# Tuning a minibinder against a Salmonella LuxR family regulator

The binder covers a mostly helical surface on a LuxR family transcriptional regulator from Salmonella enterica. Lysines, small polar side chains and exposed backbone groups lie alongside hydrophobic patches, and the site extends onto neighboring strands. Two binder helices supply nearly all the contacts. Every structure and binding change here comes from computation, and none was measured.

Target sequence: MTDLPQTNQTSRSREIRQGSLIVTVRDTDMLTPLELEMVCYLLQGFSLSQIACLRHRSIKTVSIQKQQACRKLGCASTATLLLALLDNGIVTLRRAGDGNRA

Starting binder: DEEDDDDDDDDEEILEELEQEIETFEEILHLMQRELRRRREGGGSDPDDERFLDILEALIGEMRRYIRNAAFDREEFIERLRRRRRRRRRRD

The predicted pose of the binder on its target:
Amino acid sequence: MTDLPQTNQTSRSREIRQGSLIVTVRDTDMLTPLELEMVCYLLQGFSLSQIACLRHRSIKTVSIQKQQACRKLGCASTATLLLALLDNGIVTLRRAGDGNRA
Amino acid sequence: DEEDDDDDDDDEEILEELEQEIETFEEILHLMQRELRRRREGGGSDPDDERFLDILEALIGEMRRYIRNAAFDREEFIERLRRRRRRRRRRD
Repeated sequence: MTDLPQTNQTSRSREIRQGSLIVTVRDTDMLTPLELEMVCYLLQGFSLSQIACLRHRSIKTVSIQKQQACRKLGCASTATLLLALLDNGIVTLRRAGDGNRA
Repeated sequence: DEEDDDDDDDDEEILEELEQEIETFEEILHLMQRELRRRREGGGSDPDDERFLDILEALIGEMRRYIRNAAFDREEFIERLRRRRRRRRRRD
């Protein structure tokens, strides 16, 4: 029972469902954990007001945190954030499967 | 009587950024819709092209949700600014 297969390294990632898309987000050193959490909320389609409520912070604080994440990724806004994440390989997209047709 | 001590310059700056983001979202949405239309009129049947178009359609479908959320946040900041302007006039 102690003869476990060695998994030296697992890529950390999470999947987010956004409508008919599945968004896979990889861990990255470019962002702090809090900034990555912010990005994941934005990719899930939450507004800044909703994120502020979830994090128990003011909408001002959340907006500033979003700006900081965007600066680190080299993008000017949330509108270009997904494109930047796709370009640098942090995010990949696929369509949700059709396993519920049956 | 409690005073509102929010930084009003930050609120105005955040509102301007939300308005710019909405414009940028709308521009990107229009470009995506144009690209989808262009490729569909080309009539290709390449499987990789079809997968790209499926993803593009899904992104177009969700982009309107992003715009709506930004518009909601914009309205919240407009209301915050209106309340602060009324309070300042009363104190002066």

Each step is compared with the reference, meaning the best design so far. Target residues are always labeled as such, and all others belong to the binder.

## Step 1: A58M/L59K/D73N

With A58M/L59K/D73N, predicted affinity falls sharply. In the second helix, A58 and L59 rest against target L21, while D73 hydrogen-bonds to the backbone of target L48 and S49. The variant has no reliable placement. Adding charge to a greasy patch or neutralizing the aspartate could each be responsible.

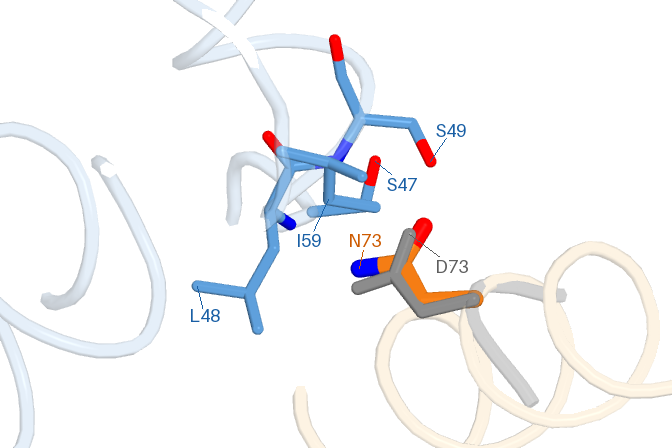
D73N overlaid on the earlier pose, with the old side chain gray, the new one orange, and target S47, L48, S49 and I59 blue. Throughout, dashed lines are the polar contacts of just the one model drawn; the discussion ignores those that don't recur across predictions.

## Step 2: E2P

E2P leaves predicted affinity about the same and is not kept. Neither residue makes a lasting target contact from the N-terminal loop. Nearby, D7 trades a backbone hydrogen bond with target K60 for a salt bridge.

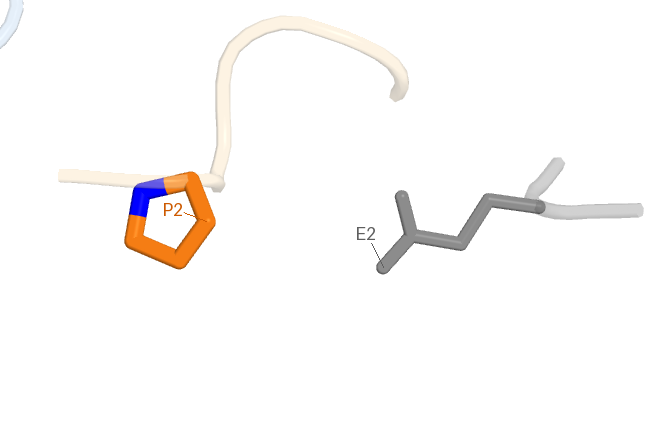
E2P with the old binder overlaid on the new pose and no target residue close enough to show.

## Step 3: E17M/N69R

E17M/N69R is predicted to diminish binding and is dropped. E17, in the first helix, hydrogen-bonds to target Q67, and N69, in the second, to the backbone of target G45. The new contacts are uncertain, but arginine may be too long to replace asparagine against that loop.

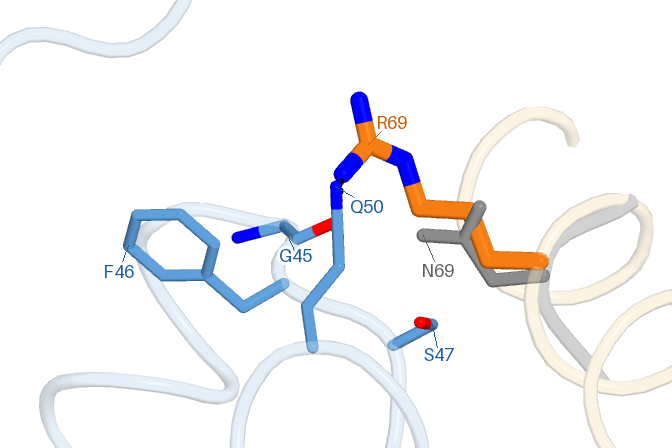
N69R beside target G45, F46, S47 and Q50.

## Step 4: D10R/I55M/A58F/F72M

D10R/I55M/A58F/F72M is a poorer predicted binder, so the starting design stays. The original residues touch target K60, L93, L21 and S49, respectively, and the variant cannot be placed with confidence. Repulsion between arginine and lysine is one possible cause, and crowding by the new phenylalanine is another.

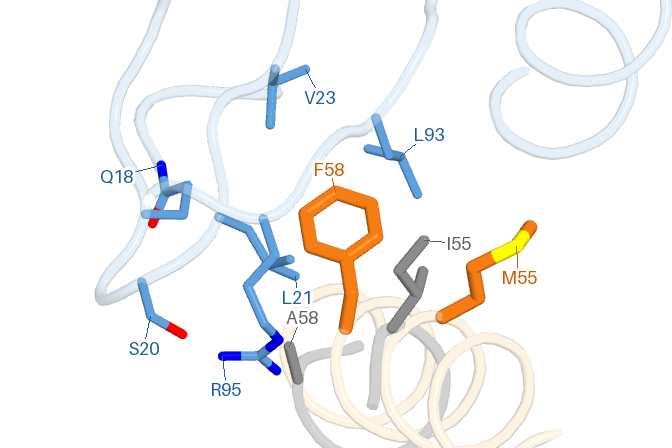
A58F and I55M near target L21, L93 and R95.

## Step 5: I14V/R65Q

Predicted affinity rises with I14V/R65Q, which becomes the reference. I14, in the first helix, lies against target K60 and S63, and the smaller valine keeps only the lysine contact. R65 grazes target Q18, Q44 and G45, whereas glutamine has no regular partner.

Elsewhere, T24 moves from target A79 to target S77, and I55 gains contact with target R95. The helices may settle more comfortably, though neither mutation can be credited alone.

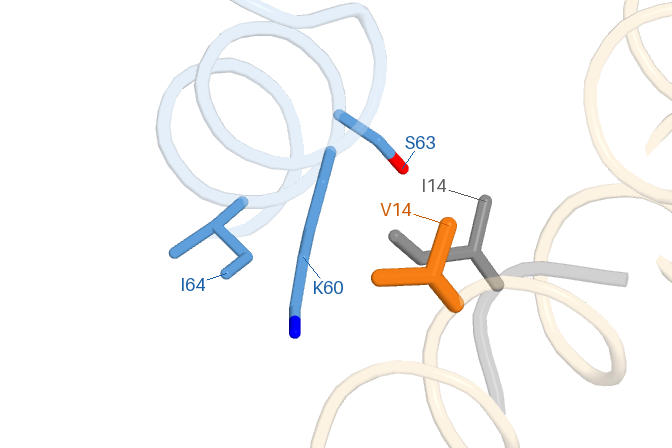
I14V beside target K60, S63 and I64.

## Step 6: V14Q/F72L

V14Q/F72L is a far poorer predicted binder and is discarded. V14 sits against target K60 and F72 against target S49, but no dependable pose emerges for their replacements. Polar glutamine may suit the lysine's hydrocarbon stem poorly, and losing the aromatic ring may also matter.

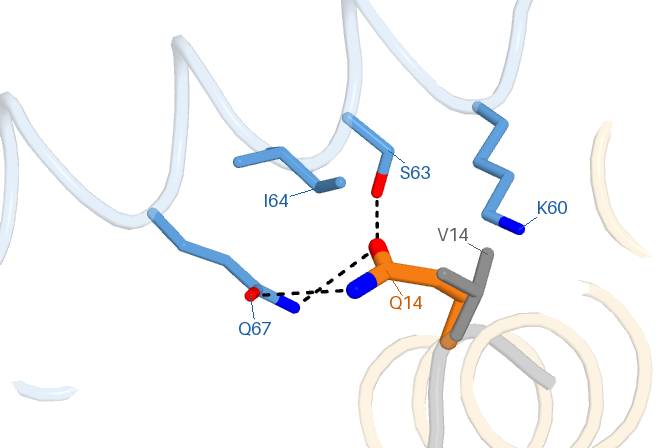
V14Q near target K60, S63, I64 and Q67.

## Step 7: E17D/L18V/R51V/D73P

Predicted affinity falls steeply for E17D/L18V/R51V/D73P, and the reference stands. E17 bonds to target Q67, while L18 and R51 only brush the surface. The new arrangement is unresolved, but D73P is a natural suspect: proline cannot reproduce the hydrogen bonds to target L48 and S49, and it tends to distort helices.

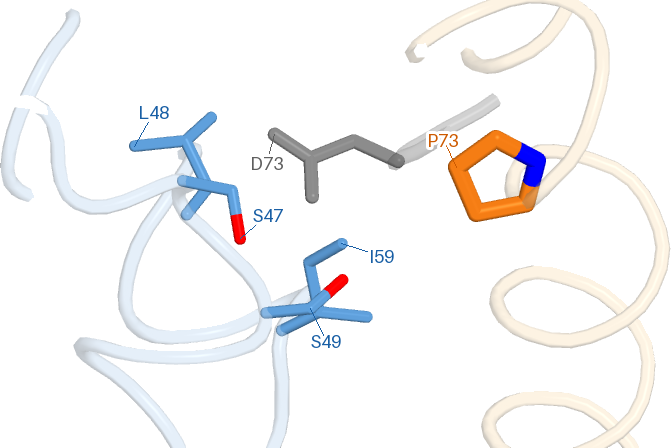
D73P overlaid on the earlier pose, with target S47, L48, S49 and I59.

## Step 8: E17V/E21R

E17V/E21R is predicted to diminish binding greatly and is rejected. E21, in the first helix, forms a salt bridge with target K66 and hydrogen-bonds to both the backbone and side chain of target T78. Arginine reverses that charge, while valine cannot keep the bond from E17 to target Q67. Without a trustworthy pose, repulsion remains a plausible inference.

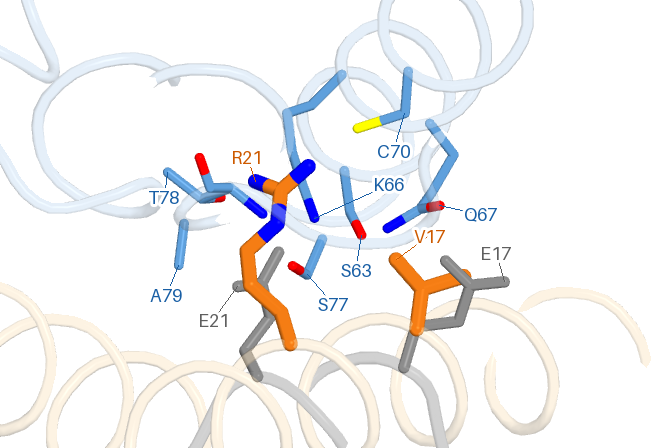
E21R and E17V overlaid on the earlier pose, near target K66, Q67 and T78.

## Step 9: D7W/E21L

D7W/E21L makes a much poorer predicted binder and is set aside. D7 has a backbone hydrogen bond with target K60, and E21 engages target K66 and T78. The variant's contacts are unclear, but leucine can supply neither a salt bridge nor side-chain hydrogen bonds.

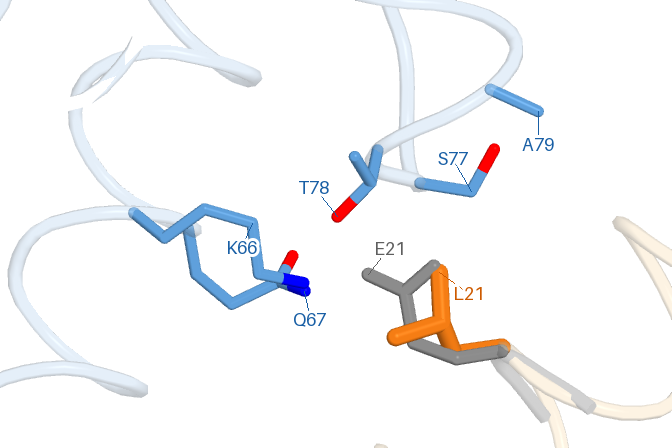
E21L overlaid on the earlier pose, near target K66, S77 and T78.

## Step 10: E21A

With E21A alone, predicted affinity falls sharply, so the reference is unchanged. Alanine removes the carboxylate linking target K66 and T78, and the binder no longer docks convincingly. This isolates position 21 and suggests that losing its acid could be enough to explain steps 8 and 9.

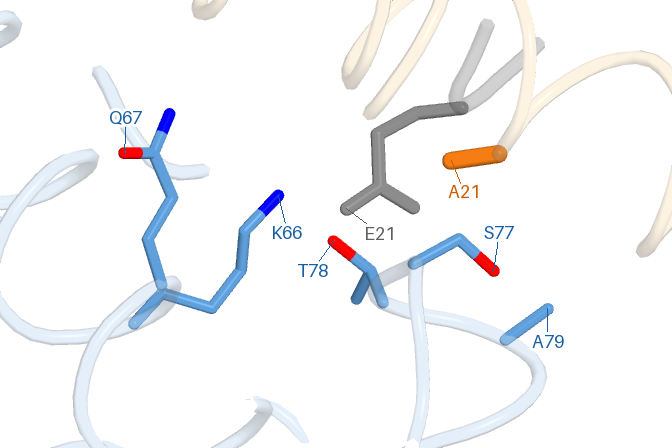
E21A beside target K66, S77 and T78.

## Step 11: D10E/D11L

Predicted affinity holds roughly level with D10E/D11L, which is not adopted. E10 still touches target K60, but L11 gives up the salt bridge to it and only skims target I59. The binder shifts, bringing L59 against target L82 and Y66 against target T78, while E21 loses its bond to the target T78 backbone. Gains and losses may cancel.

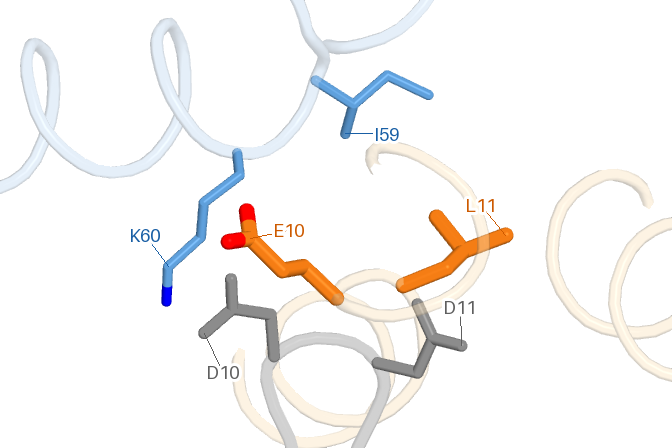
D10E and D11L near target I59 and K60, with the old binder overlaid on the new pose.

## Step 12: A58R/N69H/D73F

A58R/N69H/D73F is predicted to diminish binding severely and is dropped. It puts a charge beside target L21, alters the partner of the target G45 backbone, and removes the carboxylate that bonds to target L48 and S49. No clear pose results. All three replacements of D73 so far accompany large losses, though always alongside other mutations.

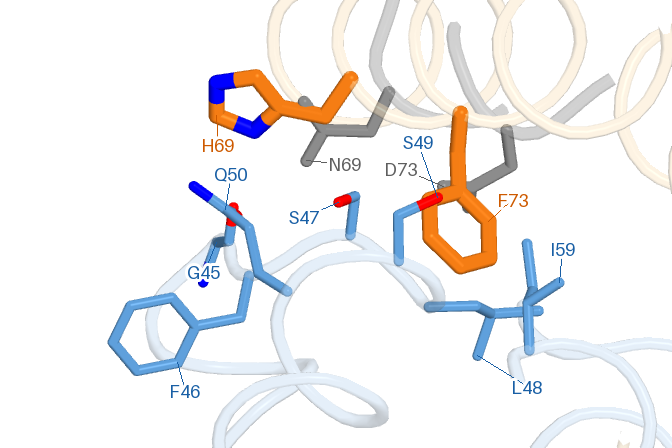
D73F and N69H overlaid on the earlier pose, with target G45, S47, L48 and S49.

## Step 13: E76V

E76V gives a poorer predicted binder and is not kept. Both side chains, in the second helix, hardly reach target S49, so local contacts do not explain the result. The effect may be indirect, since T24 loses contact with target S77 and Y66 loses a hydrogen bond to the target L42 backbone.

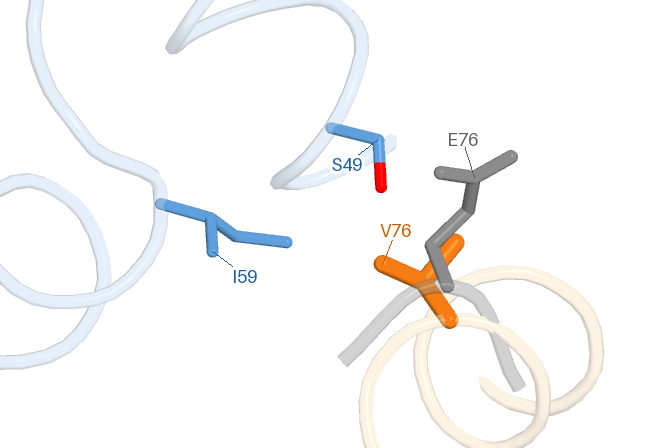
E76V near target S49 and I59.

## Step 14: D6N/F25Q/L59A

For D6N/F25Q/L59A, predicted affinity falls a long way, and the reference stays. D6 is peripheral, but F25 covers target T78 and A79, and L59 meets target L21 and L93. The variant's position is uncertain, though removing hydrophobic bulk from both helices could account for the loss.

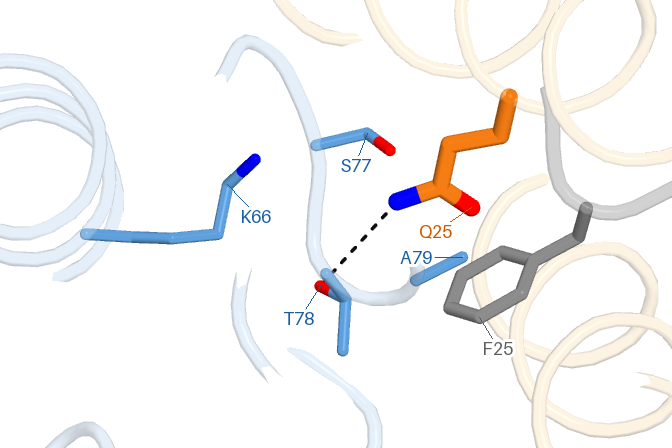
F25Q beside target K66, S77, T78 and A79.

## Step 15: E17Y/T24V/A58L

E17Y/T24V/A58L makes little difference to predicted binding and is not carried forward. Tyrosine replaces the hydrogen bond to target Q67 with packing against target K66 and Q67. V24 still touches target S77, while L58 loses alanine's contact with target L21. The E17 hydrogen bond appears dispensable in this combination.

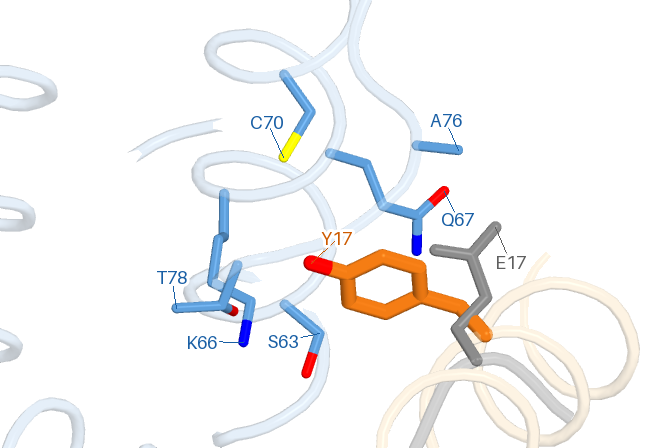
E17Y near target S63, K66 and Q67.

## Step 16: L59V

L59V is predicted to boost binding and becomes the reference. Leucine presses against target L21 and L93, whereas valine only brushes them. Lighter contact does not itself explain a gain, but a shorter side chain may let the second helix fit more easily against the target strands.

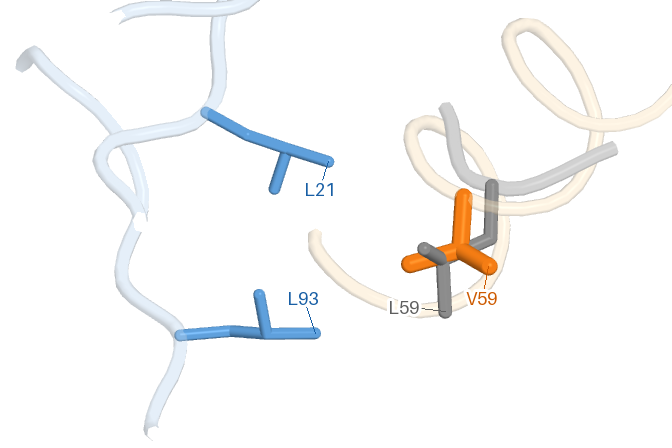
L59V beside target L21 and L93.

## Step 17: E3N/E21D/G61F

E3N/E21D/G61F is a better predicted binder and takes over as the reference. D21 keeps the salt bridge to target K66 and the hydrogen bonds to target T78, though it no longer touches target S77. Positions 3 and 61 have no persistent target contact before or after. A shorter acid may lose less flexibility on binding, or replacing glycine may steady the second helix.

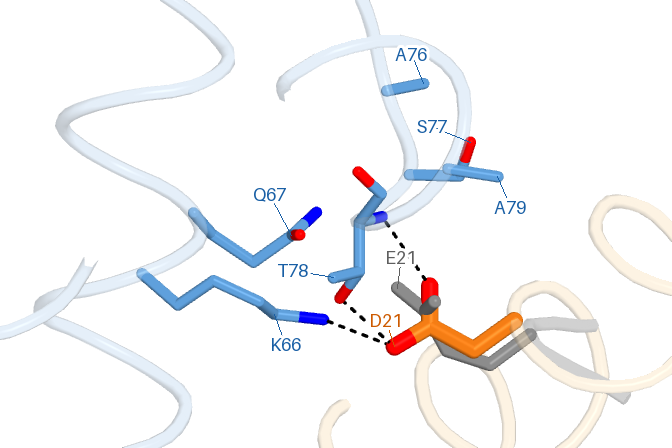
E21D beside target K66, S77 and T78.

## Step 18: E17I/M32E/V59T/R80L

Predicted affinity rises with E17I/M32E/V59T/R80L, and these mutations are kept. In the reference, E17 hydrogen-bonds to target S63 and touches target Q67; isoleucine lies against both. E32 loses methionine's faint contact with target L83, T59 grazes the same leucines as valine, and position 80 has no steady partner either way.

T24 gains a hydrogen bond to target S77, while D10 leaves target K60 and E62 loses its bond to target Q18. The improvement cannot be assigned to any one mutation.

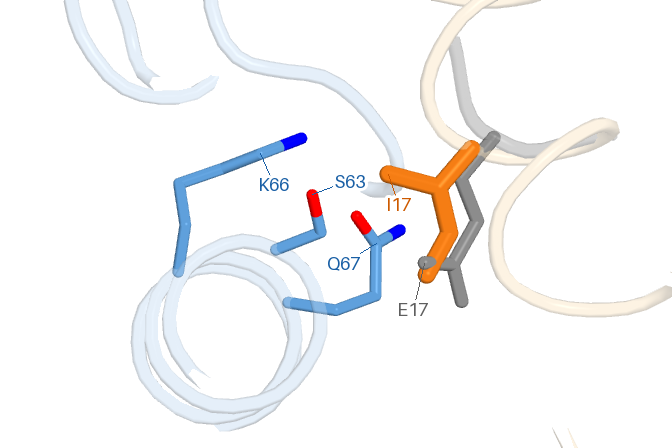
E17I beside target S63, K66 and Q67.

## What this target wants

The best design comes from step 18 and is a far better predicted binder than the start. It carries E3N/I14V/E17I/E21D/M32E/L59T/G61F/R65Q/R80L.

Final binder: DENDDDDDDDDEEVLEILEQDIETFEEILHLEQRELRRRREGGGSDPDDERFLDILEATIFEMRQYIRNAAFDREEFIELLRRRRRRRRRRD

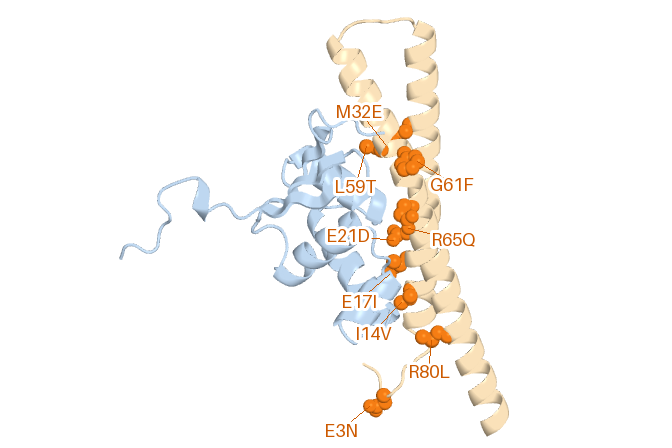
The final complex, with the target pale blue, the binder pale orange, and side chains that differ from the start as orange spheres.

The predictions most clearly favor an acid at position 21, either aspartate or glutamate, to engage target K66 and T78. They also appear to favor D73 against target S47, L48 and S49, and N69 against the target G45 backbone, although that evidence comes from combined mutations.

Around these polar anchors, the favored design places V14 against target K60 and I64, I17 against target S63 and Q67, and F25 and I28 over target A79. D11 and D54 pair with target K60 and R95, though the D11 bridge seems replaceable. Near target L21, modest side chains fare well: alanine suffices at 58, and valine outperforms leucine at 59, where threonine also fits.

The predictions argue against a nonpolar or positive residue at 21 and against valine at 76. More tentatively, they discourage replacing D73 or N69, putting glutamine at 14 or 25, and using lysine or alanine at 59.